Designing a minibinder for a biotin carboxyl carrier protein

The target is the biotin carboxyl carrier protein of acetyl-CoA carboxylase from Deferribacterales, possibly represented here by just one domain.

Target sequence: MDLKVIKELVKLIDKSNITEFEYESDTERIYLSKNVEVNVVPNQSASQPVVMQPSEINTKQESDSGEQISSDNAESTKDSNYVEIKSPIVGTFYEAPAPGAEPFVKEGDTVKKGQTLCIIEAMKIMNEIEAEFDCKIIKKVGQNAKPVEYGETIFIVEPL

The binder has 63 residues and forms two helices.

Starting design: SEYALRRMKQRIFKPLYRYYMKKMRKIKRKIENAKSGEEKERLMEEYQRLKEEYMEYAYIILN

Predicted structure:
């Protein structure tokens, strides 16, 4: 994405009460600014009868797949079907793109070629590790925030 | 609710991640192809500035 996406992100945060968390500038004044407003002038802030009910329009249409994704195999396939994905570098394994974010993948997930599986940070450079082929994640061997060595297995997958 | 807020944060975060990663990947390639130590160091500083900016926004969104 480009700058337009960033602008919309900032605007969305700015409009929502969530954006109040941005108080965390470099000096931690955030603890204070939470209530610091202009307790004086802007009294017209009150009556804002915004009808936001429409926001929950059609959110949950895809969440019905409550089954196992496709875990049909555990055993009989261990002869030759599992492939180990190994770290191409020495570094620190991260399962998610940032603290507080959801992991890139979970065990049992099906991923497509080119999909990011994790980040390995080496010398302050983040290195995305992508799936080289369509596969199912069998095991996430790397542990978040733990070091990995060159050639160390970080995932076990089943090619599709 | 608290769960809905968390999901919205993840939705806002995803485009941010893609934007910054795209820019950082380009710089990373330039670092890998740099022919002089001075160029490599300059590119590394640019990379770190973007990474710090990304982490700050990520923190604001996801905290």
């Amino acid at each position: 994405m480009d700058l337009k996406v960033i602008k919309e992100l900032v605007k969305l945060i700015d409009k929502s009460n969530i954006t109040e968390f941005e108080y965390e500038s470099d000096t931690e004044r955030i603890y204070l600014s939470k209530n610091v407003e202009v307790n004086v002038v802007p009294n017209q802030s009150a009556s804002q009868p915004v009808v936001m009910q429409p926001s929950e329009i059609n959110t949950k249409q895809e969440s019905d797949s409550g089954e196992q994704i496709s875990s049909d195999n555990a055993e009989s396939t261990k002869d030759s079907n599992y492939v180990e994905i190994k770290s191409p570098i020495v570094g620190t394994f991260y399962e998610a793109p940032a603290p507080g974010a959801e992991p890139f993948v979970k065990e049992g997930d099906t991923v497509k070629k080119g999909q990011t599986l994790c980040i390995i940070e080496a010398m302050k450079i983040m290195n995305e590790i992508e799936a080289e082929f369509d596969c199912k994640i069998i095991k996430k061997v790397g542990q978040n925030a733990k070091p990995v060595e060159y050639g160390e297995t970080i995932f076990i997958v089943e090619p599709l | 609710s608290e769960y809905a807020l968390r999901r919205m944060k993840q939705r806002i975060f995803k485009p941010l991640y893609r934007y910054y990663m795209k820019k950082m990947r380009k710089i990373k390639r330039k670092i890998e192809n740099a022919k002089s130590g001075e160029e490599k160091e300059r590119l590394m500083e640019e990379y770190q500035r973007l990474k710090e900016e990304y982490m700050e926004y990520a923190y604001i969104i996801l905290n």

The initial site includes the target's loop from P97 to F104 and its stretch from E121 to E128. All structures and outcomes here are predictions from a model, with no binding measured. Each variant is built on, and compared with, the best design so far, called the working design. Substitutions always refer to the binder.

Problem: What do F13V, M24I and Y54K do to the starting design?

Solution: Predicted affinity decreases sharply, and the variant cannot be placed reliably. Binder F13 rests against target P97, A98 and A101, while binder Y54 hydrogen bonds to the P97 backbone; M24 contributes little contact. Removing both rings may leave this loop poorly supported.

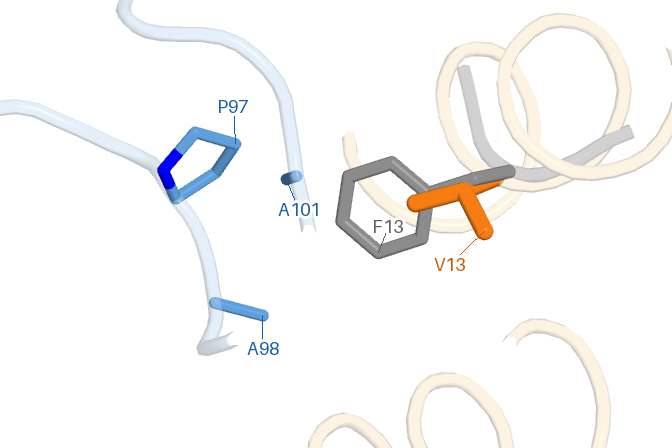
F13V overlaid on the earlier pose near target P97, A98 and A101, with the old side chain gray, the new one orange and target residues blue. Only one of the repeated predictions is pictured each time, with dashes for its possible hydrogen bonds; some don't hold up in repeat predictions, and the text doesn't count them.

Problem: How does the pair P15A and L16F fare?

Solution: Predicted affinity is essentially unchanged. Neither original residue holds a steady contact, and the new phenylalanine only grazes target I18. The starting design stays.

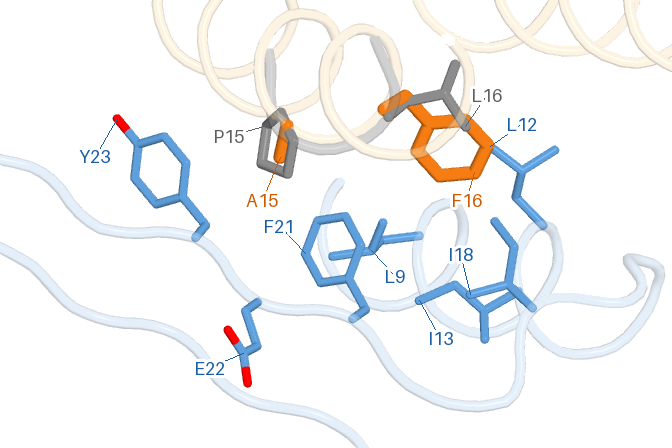
P15A and L16F with target L9, L12, I13, I18 and F21.

Problem: What follows from M21V, Y54Q and I61L?

Solution: They are computed to be strongly unfavorable, leaving no dependable pose. Binder M21 lies against target M126 and E128, which a short valine may not reach. The Y54 ring is also removed, while I61 has little contact to lose.

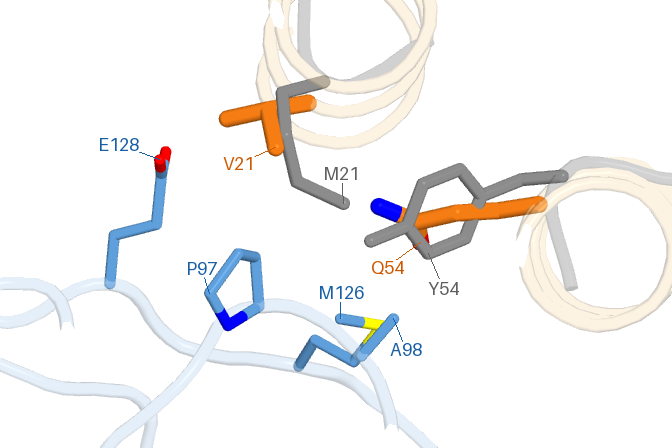
M21V and Y54Q on the earlier pose, with target P97, A98, M126 and E128.

Problem: What is the effect of R7A, P15Q and Y57K?

Solution: They are predicted to stabilize the complex, and all three enter the working design. None of the old residues has a steady contact. Now binder Q15 meets target I18, K57 brushes target K15 and N17, and A7 stays clear. The pose shifts, bringing binder M8 onto target L9 and F21 and binder I61 onto target L12, although binder I12 and M21 give up contacts. Broader nonpolar packing may explain the gain.

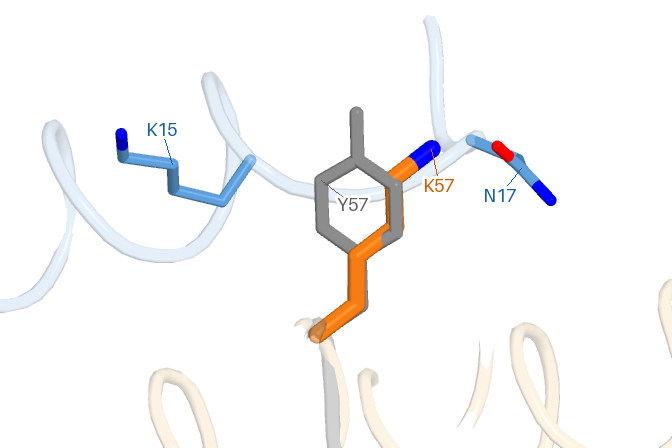
Y57K with target K15 and N17.

Problem: How does the complex respond to A4R, Q15M and L62P?

Solution: Predicted affinity decreases greatly. Binder position 4 loses its faint touch on target Y23, position 15 leaves target I18, and position 62 leaves target G100 and A101. The pose moves, and binder F13 slips off target P97. Proline, lacking a backbone NH, may also disturb the end of helix 2.

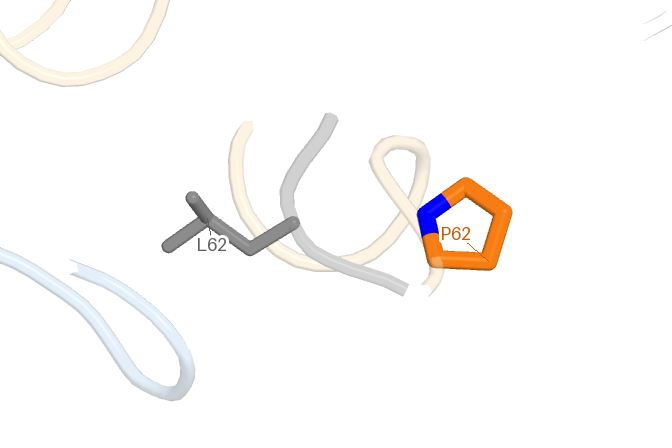
L62P, with no target residue near enough to draw.

Problem: What happens with I12N, Y54F and L62G?

Solution: The variant is predicted to diminish binding. In a shifted pose, binder position 12 trades target I18 for F21, a greasy neighbor for a polar asparagine. Binder F54 packs against target P97 and A98 but has no hydroxyl for hydrogen bonding, and G62 loses the leucine's contacts. Binder L5 and M8 also lose packing.

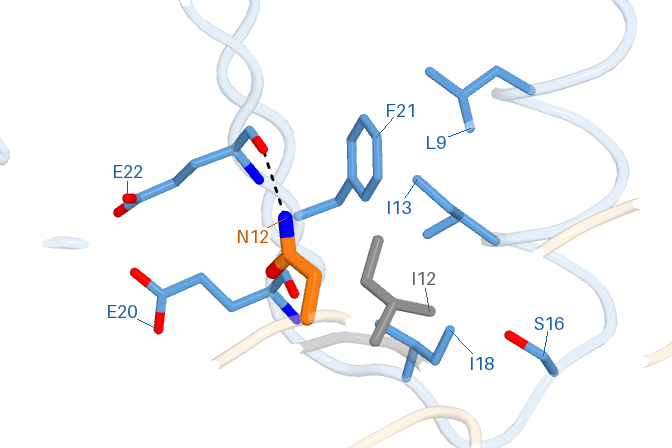
I12N with target L9, I13, I18 and F21.

Problem: What do M55F and N63Q bring?

Solution: Predicted affinity increases, and both are carried forward. Binder M55 only skims target P99, whereas phenylalanine lies against A98, P99 and M126. The broad ring probably helps by bridging two parts of the site. Position 63 makes no steady contact either way, though the substitutions are not tested separately.

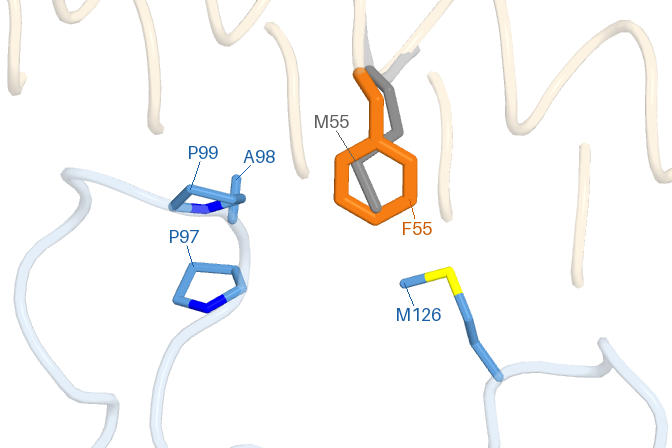
M55F with target P97, A98, P99 and M126.

Problem: How do I12Y, M44F and Y54V fare?

Solution: They are predicted to destabilize the complex severely, and no reliable pose emerges. Binder I12 nestles among target L9, I13, I18 and F21, where tyrosine may be too large. The variant also replaces binder M44, which covers target I125, and removes the Y54 hydrogen bond, so the cause is uncertain.

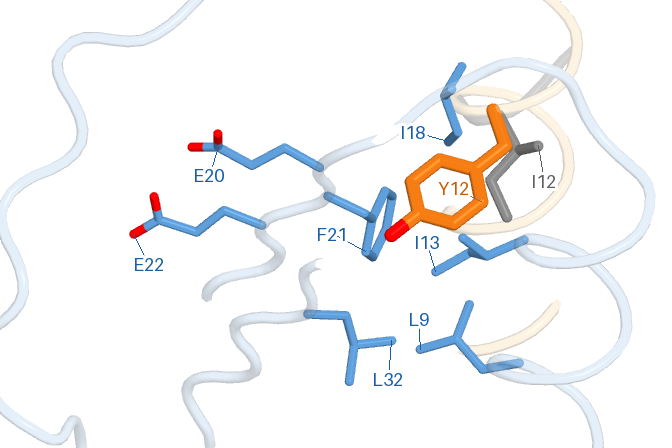
I12Y on the earlier pose, with target L9, I13, I18 and F21.

Problem: What comes of Q15N, Y19T and L62W?

Solution: The set is computed to be about neutral and is not kept. Binder positions 15 and 19 lose target I18 and N17, respectively, while tryptophan retains the leucine's contacts with target G100 and A101. A new salt bridge from binder R6 to target E102 may offset the losses.

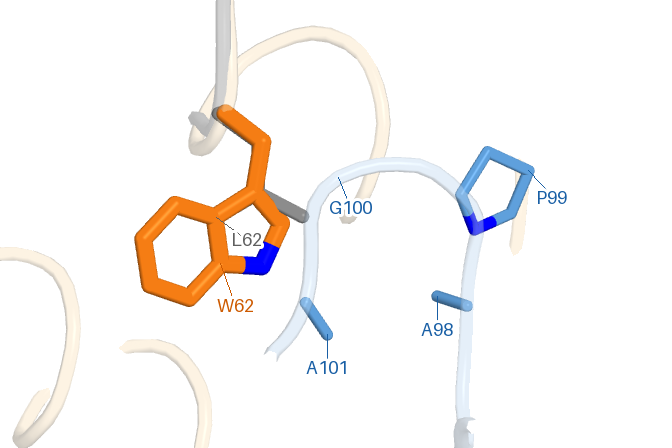
L62W with target A98, P99, G100 and A101.

Problem: What do Y54E and F55Y do together?

Solution: Predicted affinity decreases steeply, with no trustworthy pose. Glutamate replaces a ring bonded to the target P97 backbone, and tyrosine adds a hydroxyl where binder F55 meets target A98, P99 and M126. Either could be costly on this largely nonpolar surface.

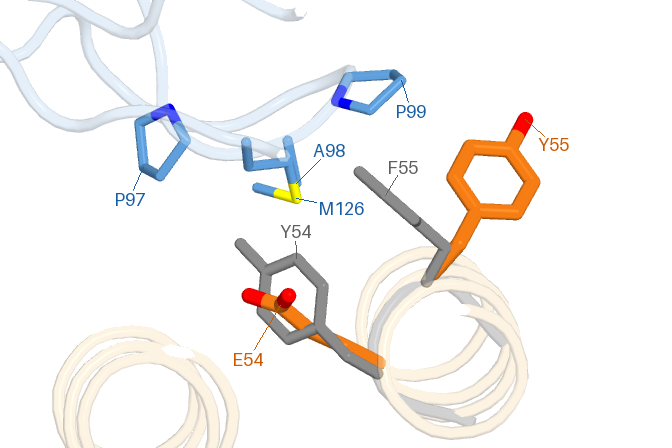
F55Y and Y54E on the earlier pose, with target P97, A98, P99 and M126.

Problem: What is the result of R11K, Q48P and A58V?

Solution: They are computed to be highly unfavorable. Binder K11 keeps the arginine's hydrogen bond to the target E22 backbone and adds packing, while V58 sits more firmly on target A98. However, binder P48 loses the glutamine's hydrogen bond and packing with target K124, and binder M44 leaves target I125. Proline distorting helix 2 is a plausible cause.

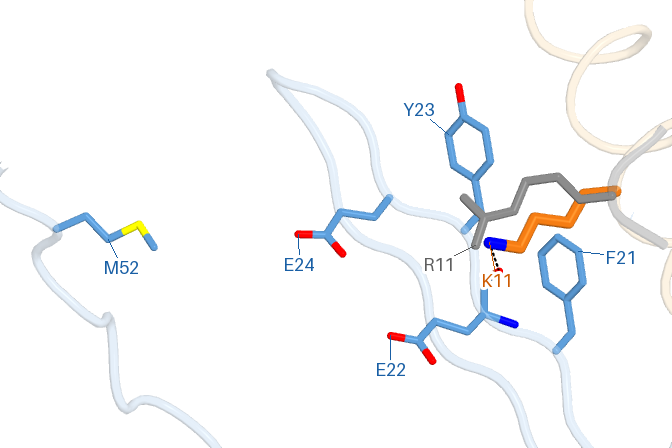
R11K with target F21, E22 and Y23.

Problem: How do F13W, M44L and F55I affect the design?

Solution: They are predicted to diminish binding substantially. Binder W13 keeps target P97 and A101 but loses A98, L44 only grazes target I125, and I55 loses all the steady contacts of phenylalanine. The replacements are all hydrophobic, which suggests that shape and reach matter too.

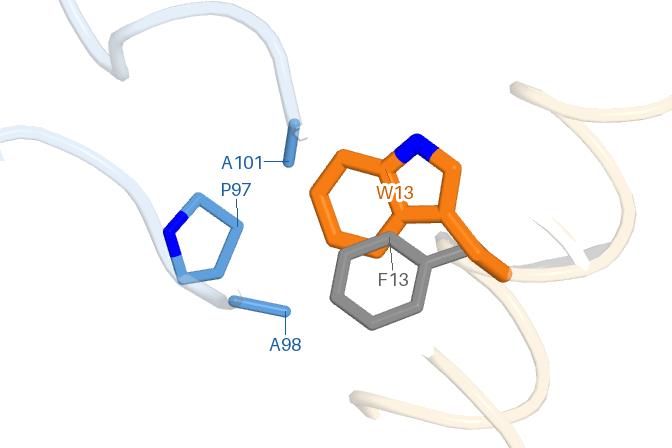
F13W with target P97, A98 and A101.

Problem: What follows from M24W, K28Q and Y54I?

Solution: A large decrease in affinity is predicted. Binder Q28 loses the lysine's hydrogen bond to target N127 and most of its packing on I125, and neither W24 nor I54 holds a steady contact. Binder K51 and F55 also loosen from target K124 and M126, respectively, suggesting that the damage spreads.

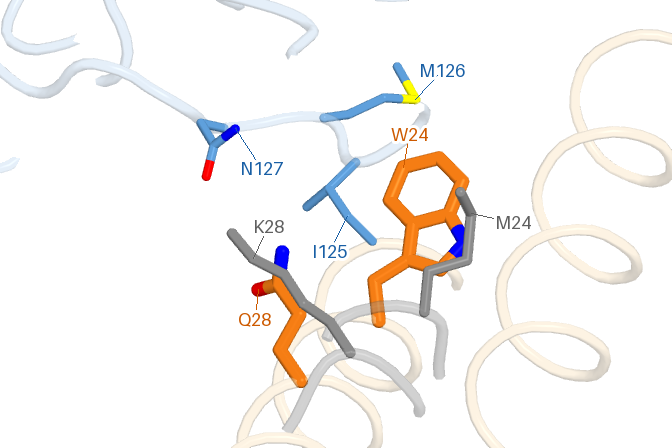
K28Q and M24W with target I125, M126 and N127.

Problem: What happens with Y20S, K28R and I61S?

Solution: They are predicted to destabilize the complex. Binder R28 preserves the lysine's contacts and adds a hydrogen bond to the target M126 backbone. The serines replace residues that only brush the target, yet binder I12 loses target I13 and binder L62 loses target G100. The larger side chains may provide indirect support.

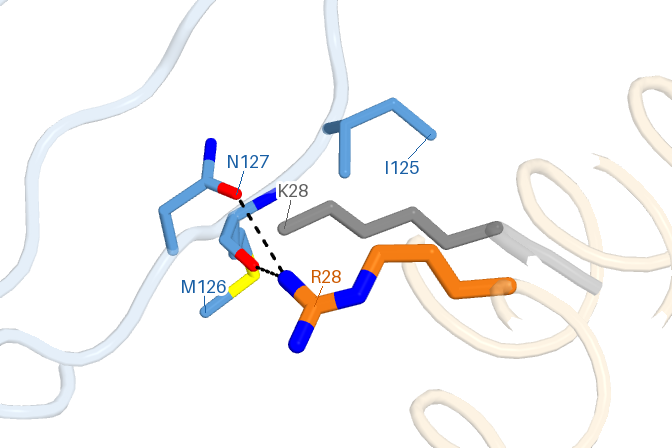
K28R with target I125, M126 and N127.

Problem: How does the complex respond to Y20W, K51L and A58R?

Solution: The variant is computed to be very unfavorable and has no credible pose. Binder K51 forms a salt bridge with target E121, hydrogen bonds to the K124 backbone and lies along M126. Leucine can make neither polar interaction. Added bulk at the lightly contacting positions 20 and 58 may also interfere.

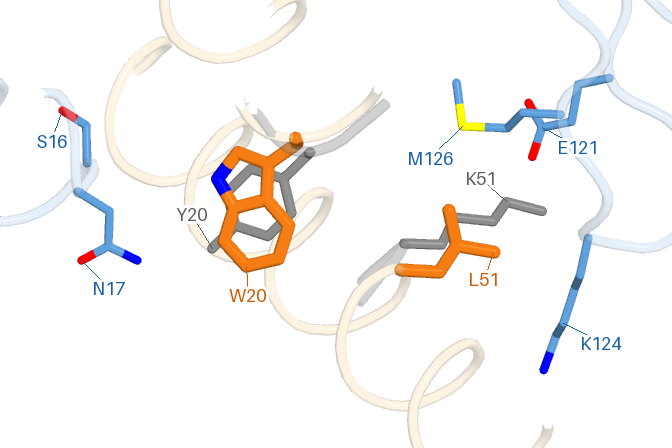
K51L and Y20W on the earlier pose, with target N17, E121, K124 and M126.

Problem: What do A4M, F13H and E56G bring?

Solution: They are predicted to boost binding, and all are kept. Binder A4 reaches only target Y23, whereas methionine also reaches M1 and E28. Binder H13 retains target P97 but gives up A98 and A101, while binder Q10 picks up target A101 and binder Y17 gains target I119. Position 56 has no steady contact either way. The methionine's reach may help, but no variant isolates it.

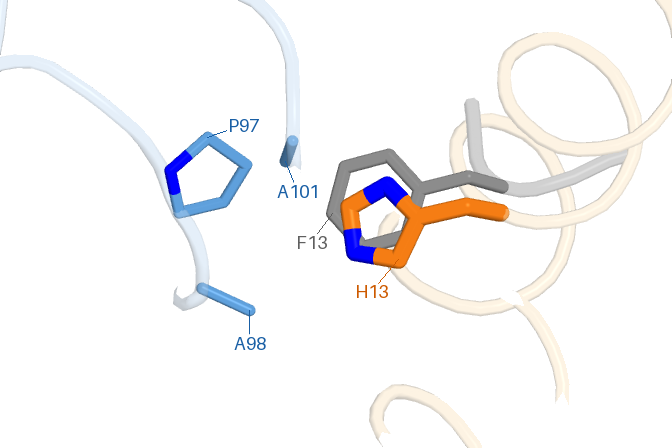
F13H with target P97, A98 and A101.

This variant is the overall best, with a confidently modelled interface and predicted binding far stronger than at the start. It carries A4M, R7A, F13H, P15Q, M55F, E56G, Y57K and N63Q.

Final design: SEYMLRAMKQRIHKQLYRYYMKKMRKIKRKIENAKSGEEKERLMEEYQRLKEEYFGKAYIILQ

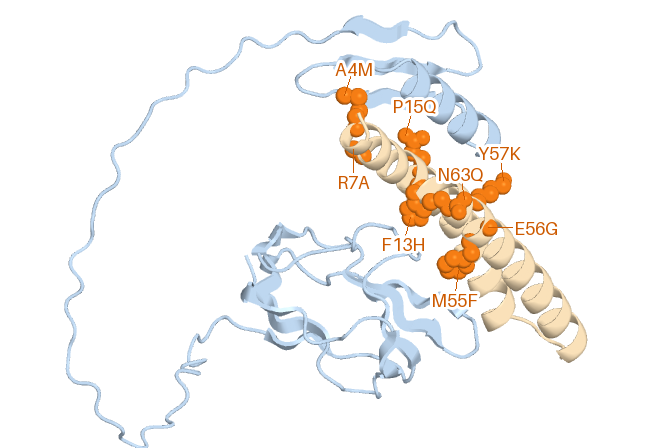
The final complex, with the target pale blue, the binder pale orange and side chains that differ from the start as orange spheres.

The predictions favor a binder that covers three patches, although grouped substitutions make each preference an inference. The target's N-terminal surface, including M1, L9, I13, I18, F21 and Y23, suits aliphatic side chains such as binder M4, M8 and I12.

The target's loop around P97 suits rings: histidine or phenylalanine at binder position 13, tyrosine at 17 and 54, and phenylalanine at 55. Every variant replacing Y54 fares worse, though in the final model it packs on target A98 without its earlier hydrogen bond. Binder Q10 bonds to the loop's backbone, with L62 packing nearby.

The target's stretch from E121 to E128 suits long side chains. Binder K51 and R25 pair with target E121 and E128, respectively, K28, Y47 and Q48 supply hydrogen bonds, and M21 and M44 add packing.

The predictions argue against introducing proline into helix 2, putting polar or oversized residues at position 12, removing the charge at 28 or 51, and replacing the rings at 13, 54 or 55 with short, branched side chains.